User: What chemical problem does this site on a STAS domain-containing protein from Streptomycetaceae pose for a nanobody?
Target: MTSTPRPDTAAETTAAGENRLHIPLHGDLDHENADTLVRDVTARLAARPGASDLRLDCAGLGHIDSMGLSALLMIHRHARAARVRLHLDDRPAHLERLLRLTGTLDHLTGQGGTQRGTEASQAEAPTDGPS
Starting nanobody: QVQLVESGGGLVQAGGSLRLSCAASGSTSGLMLTGWYRQAPGKQRELVATILSSGITLYADSVKGRFTISRDNAKNTVYLQMNSLKPEDTAVYYCRHLLLRGGDYDDYWGQGTQVTVSS

Structure prediction before any mutation:
Amino acid sequence: MTSTPRPDTAAETTAAGENRLHIPLHGDLDHENADTLVRDVTARLAARPGASDLRLDCAGLGHIDSMGLSALLMIHRHARAARVRLHLDDRPAHLERLLRLTGTLDHLTGQGGTQRGTEASQAEAPTDGPS
Amino acid sequence: QVQLVESGGGLVQAGGSLRLSCAASGSTSGLMLTGWYRQAPGKQRELVATILSSGITLYADSVKGRFTISRDNAKNTVYLQMNSLKPEDTAVYYCRHLLLRGGDYDDYWGQGTQVTVSS
Repeated sequence: MTSTPRPDTAAETTAAGENRLHIPLHGDLDHENADTLVRDVTARLAARPGASDLRLDCAGLGHIDSMGLSALLMIHRHARAARVRLHLDDRPAHLERLLRLTGTLDHLTGQGGTQRGTEASQAEAPTDGPS
Repeated sequence: QVQLVESGGGLVQAGGSLRLSCAASGSTSGLMLTGWYRQAPGKQRELVATILSSGITLYADSVKGRFTISRDNAKNTVYLQMNSLKPEDTAVYYCRHLLLRGGDYDDYWGQGTQVTVSS
């Protein structure tokens, strides 16, 4: 760890020419902290207009409710508006499952190209339930 | 414990409009999202639109700008307003509620409503 000052905020862990913003996520993501996370990420994006990638390190994420999912979607929208590619690194299994069940995986993890919608909408096609 | 009743499907000429409704009965405590899906003959079911409990919406590219999802919390009802309909929108449309309760997901689907767009 270094206290050397940088031109941007302390979130610049790889400022040596990579133009990446890296934010580790810890604990649950729910109504108690979702808005704060969105505001923090938005402020960091604004402070780094030259950034090309935003990497959220998801390894430490706990439970995620609907407000948490909304926060990830808002972060994606803000990153897209800033022309920054969002990455959800090291997704734990429960986050992966949530994103598949909600059909948001392709949307949040970039453009799978021509196949979007088919993977997420098929995973839980439960013709078994009501029929 | 949750039942979904879709309504509003039918036959419409290309360029026309329909409004689908998805009324939920039972407790929707823990609701994460409501989605509209569609399945055309010989095709796989695809996501059309999603509204999260927060109000955030997502749309498939093929319907963006033409379809609008909305929710009336007082009536426990989600709508899909479909404008500028095209023959390729012909499909059975399904409403889905996804709930999160204590780490478990409860996934509910309606029986579907037919939308047919004639050219």

Advisor: The site is largely helical, with leucines and methionines exposed among polar and charged residues. A binder has to cover the greasy surface without leaving buried polar groups unpaired. All structures and binding outcomes here are predictions, with no experimental measurements behind them. Each mutant is compared with the reference, the best design so far.

User: Binder L58, in CDR2, rests against target L73 and H107. Does the L58->W mutant retain less affinity than the reference?

Advisor: Yes, it is predicted to retain far less. No reliable pose emerges, perhaps because the indole is too bulky for the space leucine fills.

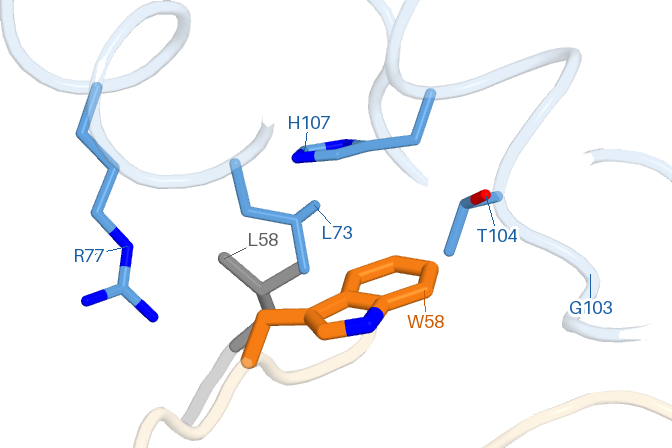
L58->W, with the old side chain gray, the new one orange, and target residues including L73, R77 and H107 blue. Each close-up shows one of several predicted models, with close polar atoms joined by dashes; only those that persist from model to model count as bonds in the text.

User: Binder L33 in CDR1 touches target T102, and the backbone of T57 in CDR2 hydrogen-bonds to target R77. What happens with L33->F + T57->I?

Advisor: Predicted binding gets much weaker, with no convincing complex. The ring may crowd T102, but this pair cannot show which edit is responsible.

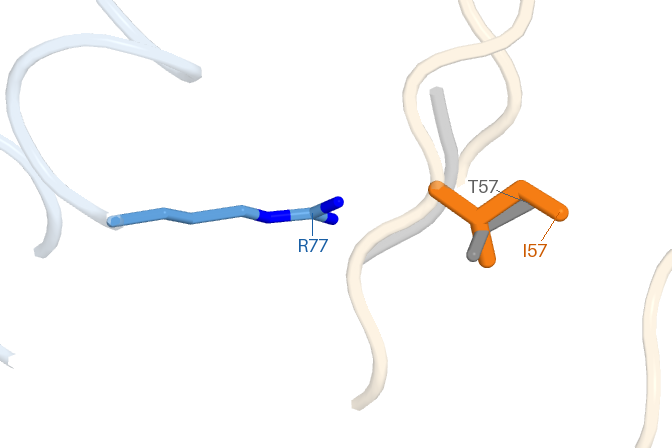
T57->I beside target R77, with the mutant laid onto the earlier pose.

User: Binder S54 in CDR2 hydrogen-bonds to target S70, T57 has its backbone bond, and D107 in CDR3 has no stable partner. Is S54->N + T57->I + D107->S neutral?

Advisor: No, it is computed to be highly detrimental. The binder cannot be placed reliably, so no contacts explain the loss.

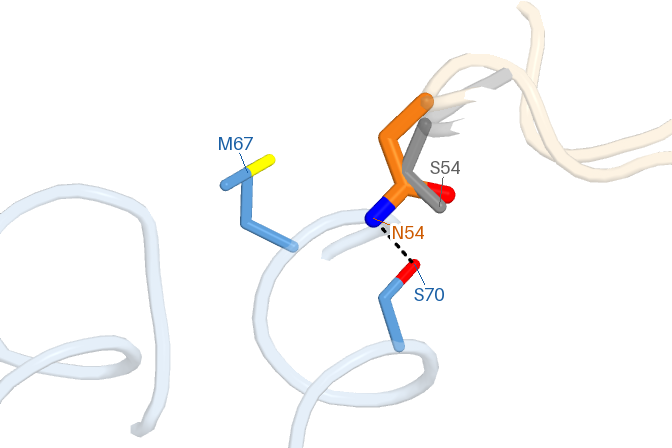
S54->N near target M67 and S70.

User: Back to binder L58, against target L73 and H107. Is binding stronger or weaker with L58->F?

Advisor: Weaker, in the prediction. The pose moves, and the ring meets target T104 instead. As with tryptophan, an aromatic side chain seems a poor fit for leucine's niche.

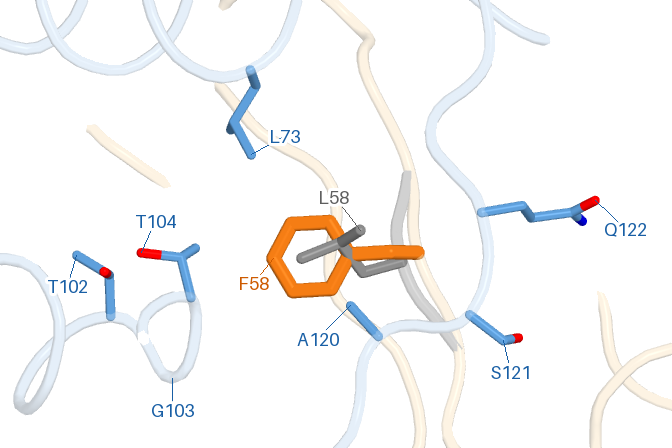
L58->F near target L73, T102 and T104, with the old binder laid onto the new pose.

User: Binder M32 in CDR1 touches target S66, L69 and L98; I56 in CDR2 covers target S70, L73 and M74; Y105 in CDR3 meets target R97, L98 and L101. Does M32->F + I56->P + Y105->F retain less affinity?

Advisor: Yes, it is expected to retain less. In a shifted pose, F32 adds target D65 and T102, but P56 keeps only S70 and F105 only target L98. The binder's own L98 also loses target L101. The lost nonpolar packing probably outweighs the gain, though no edit is isolated.

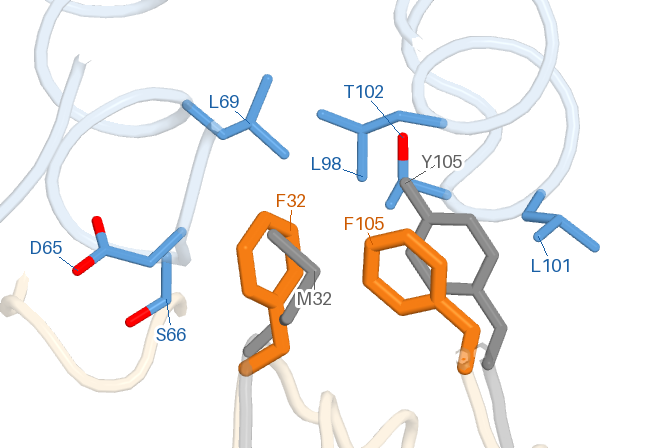
M32->F and Y105->F near target S66, L69, L98 and L101, with the old binder laid onto the new pose.

User: What happens if we go with I56->V + D107->K, trimming the binder residue over target S70, L73 and M74 and reversing an unpartnered charge?

Advisor: Predicted binding is roughly unchanged, so the reference stays. The pose shifts and V56 loses M74, while K107 touches target L101 and forms a salt bridge with target D128. Binder W109 also gains target G129. The gains and losses may cancel.

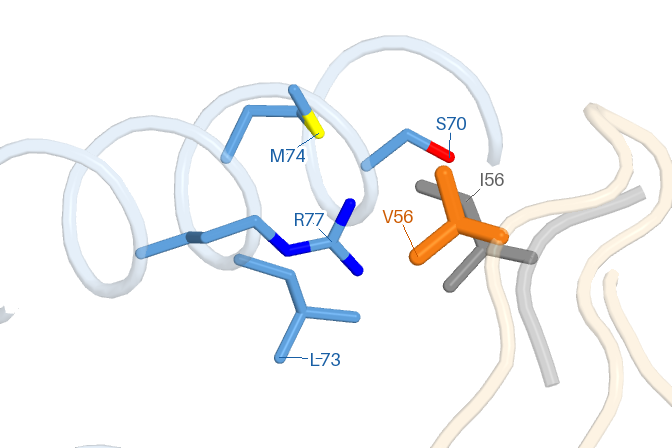
I56->V beside target S70, L73, M74 and R77.

User: Binder Y105 lies against target R97, L98 and L101. Is Y105->D a neutral change?

Advisor: No, it is predicted to be detrimental. The binder shifts, and D105 finds no lasting contact. A short carboxylate probably cannot replace a ring spread over leucines.

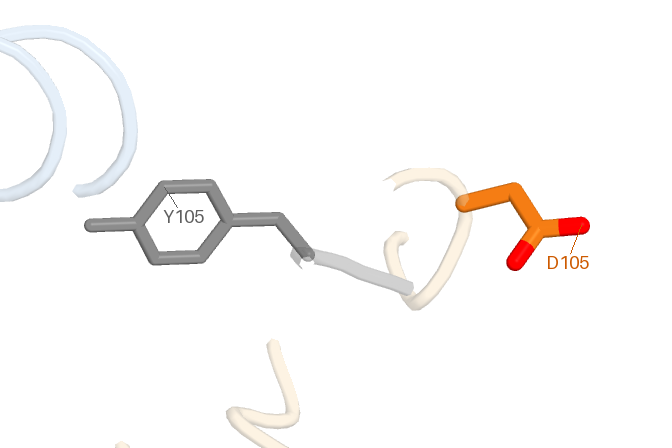
Y105->D, with the old binder laid onto the new pose and no target residue close enough to draw.

User: Binder L98, in CDR3, contacts target L101 and T102. Pick the word for L98->G: stronger or weaker?

Advisor: Weaker, by a large predicted margin, and without a dependable pose. Glycine removes the nonpolar side chain and may also loosen the loop.

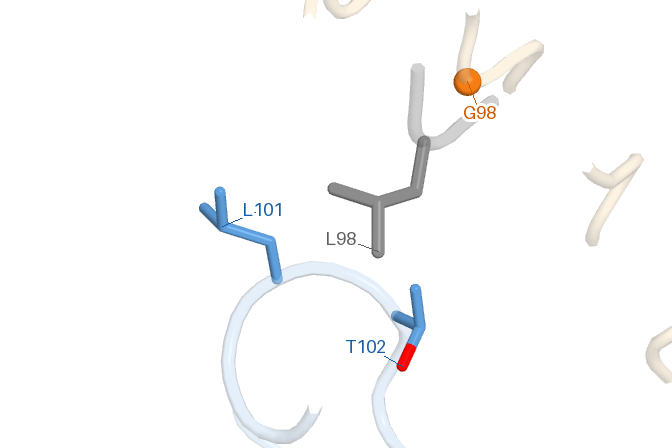
Binder L98->G beside target L101 and T102.

User: Binder M32 still touches target S66, L69 and L98, and I56 target S70, L73 and M74. Does M32->F + I56->F retain less affinity?

Advisor: No, it is predicted to hold more, and becomes the reference. Both rings keep the old contacts, with F32 adding target D65 and T102, and F56 target R77. As the pose adjusts, binder S54 gains target M67, while binder L52 and L100 lose target L73 and D65 respectively. Broader coverage by the rings probably helps, though neither can be credited alone.

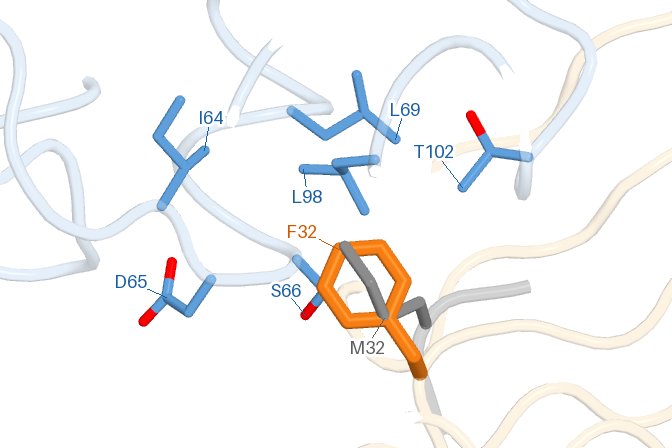
M32->F among target D65, S66, L69, L98 and T102.

User: Binder S53 in CDR2 hydrogen-bonds to target S66, R96 in CDR3 bonds to the backbone of target L101, and D107 remains unpartnered. What happens with S53->G + R96->L + D107->S?

Advisor: Predicted binding improves, and all three edits carry forward. G53 and L96 only graze the old partners, and S107 has no steady one. In the shifted pose, binder framework Y37 contacts target T102 and hydrogen-bonds to its backbone, L52 regains target L73, and F32 loses T102. Smaller side chains may let the binder settle differently, but their separate effects are unknown.

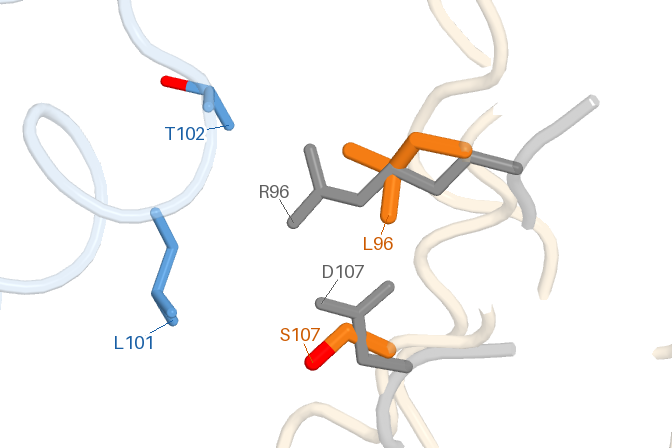
R96->L and D107->S with target L101 and T102.

User: Binder L58 still sits against target L73 and H107. Is L58->Q neutral for binding?

Advisor: No, it is predicted to be strongly detrimental. Yet Q58 keeps both contacts and hydrogen-bonds to target R77 and H107. Binder L98 also gains target L101, and Y105 bonds to the backbone of target I64. The contacts do not explain the loss; one possibility is that stripping water from the amide costs more than its bonds repay.

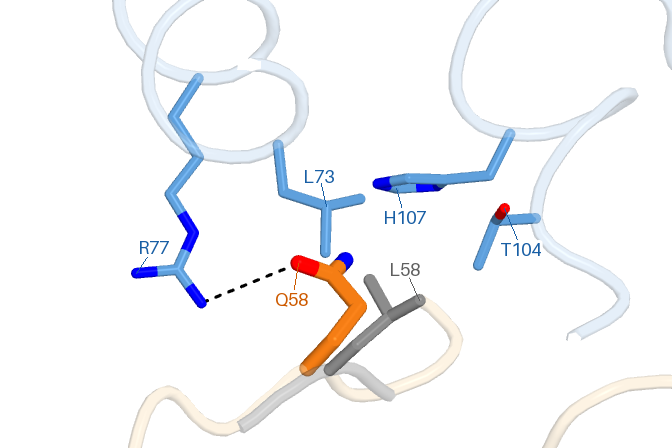
L58->Q among target L73, R77, T104 and H107.

User: Binder F32 covers target D65, S66, L69 and L98; L52 in CDR2 meets target L69, S70 and L73; Y105 touches target L98 and L101. Stronger or weaker with F32->M + L52->F + Y105->H?

Advisor: Much weaker, as modelled, with no trustworthy pose. Crowding at 52 or poorer leucine coverage at 32 and 105 could each contribute.

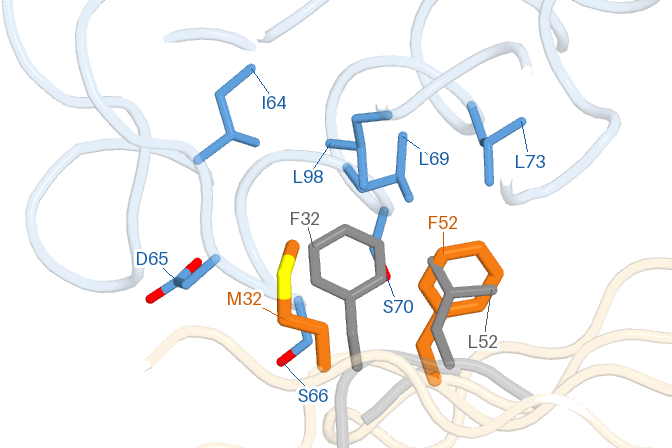
F32->M and L52->F near target S66, L69, S70, L73 and L98.

User: Binder T57 bonds to target R77 through its backbone. Does T57->I alone retain less affinity than the reference?

Advisor: No, it is computed to hold more, and becomes the reference. The same backbone bond persists, so contacts do not explain the gain; isoleucine may favor the local backbone shape. The earlier losses involving this edit probably reflect its companion edits or the different background.

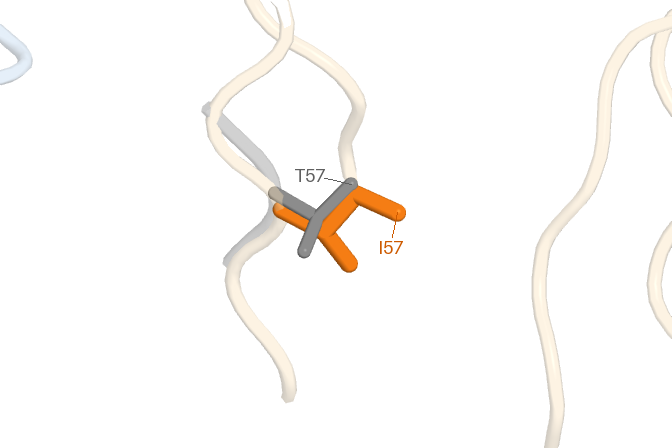
T57->I, with no target residue close enough to draw.

User: Binder L98 now only brushes target T102, and S107 is just within reach of target L101 and D128. What happens with L98->R + S107->R?

Advisor: Predicted binding gets far weaker, and no credible complex forms. Two long cations may be hard to accommodate near L101. Together with the glycine result, this suggests binder L98 matters despite its light contact, though R107 could share the blame.

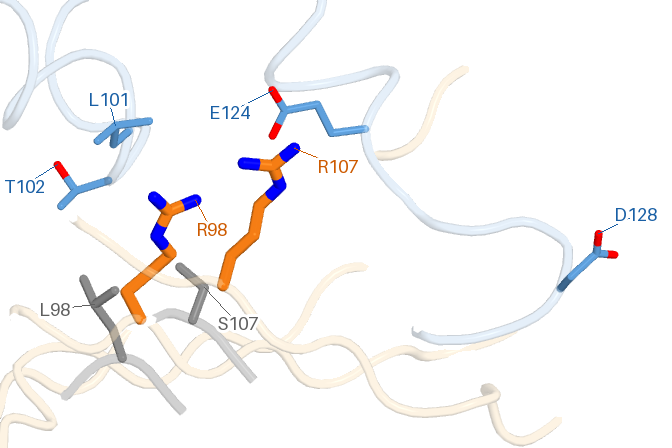
Binder L98->R and S107->R near target L101, T102, E124 and D128.

User: Is L58->S neutral, shrinking the binder side chain that meets target L73 and H107?

Advisor: No, the prediction is severely detrimental. S58 hydrogen-bonds to H107 but leaves L73. In the binder framework, Q44 and L47 gain target A120 and T104 respectively, while Y37 and R45 lose target A123. A polar bond again seems a poor substitute for leucine's nonpolar fit.

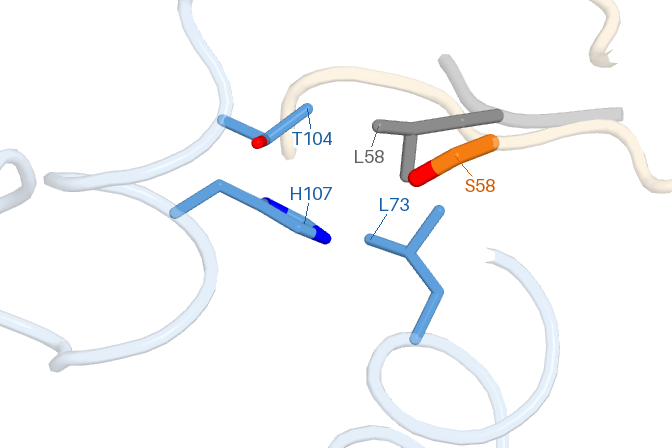
L58->S beside target L73, T104 and H107.

User: Which design is best overall?

Advisor: The one carrying M32->F + S53->G + I56->F + T57->I + R96->L + D107->S. It is predicted to bind far better than the start, with a confidently modelled interface.
Final nanobody: QVQLVESGGGLVQAGGSLRLSCAASGSTSGLFLTGWYRQAPGKQRELVATILGSGFILYADSVKGRFTISRDNAKNTVYLQMNSLKPEDTAVYYCLHLLLRGGDYDSYWGQGTQVTVSS

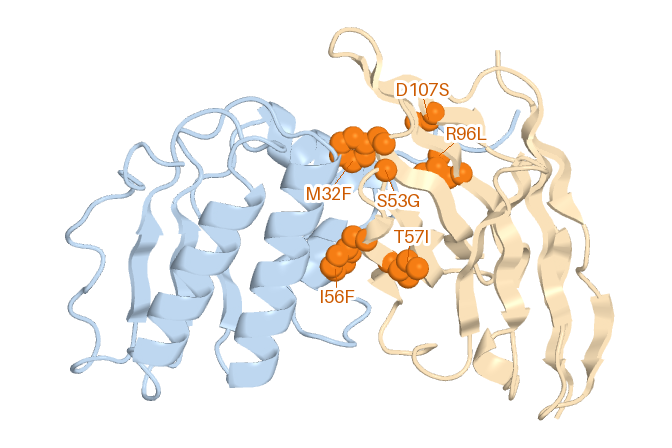
The whole final complex, with the target pale blue, the binder pale orange, and side chains that differ from the start as orange spheres.

User: What does this target want from a binder?

Advisor: The predictions favor well-fitted nonpolar cover for its helices. They prefer phenylalanines together at binder 32 and 56, the first over target L69 and L98, the second over target L73 and M74. Between them, binder L52 meets L69 and L73. Binder 58 favors leucine over every aromatic or polar replacement tried, 57 favors isoleucine, and CDR3 does best keeping L98 and Y105.

Polar contacts surround this patch: binder S54 with target S66 and S70, the I57 backbone with target R77, and framework Y37, Q44, R45 and D61 with target T102, Q122, A123 and R80 respectively. Smaller residues at binder 53, 96 and 107 are favored as a group.

The predictions argue against glycine at binder 98, aspartate at 105, and trading the leucine at 58 for bulk or extra hydrogen bonds. Proline at 56, arginine at 98 and phenylalanine at 33 or 52 are suspect, but appear only alongside other edits.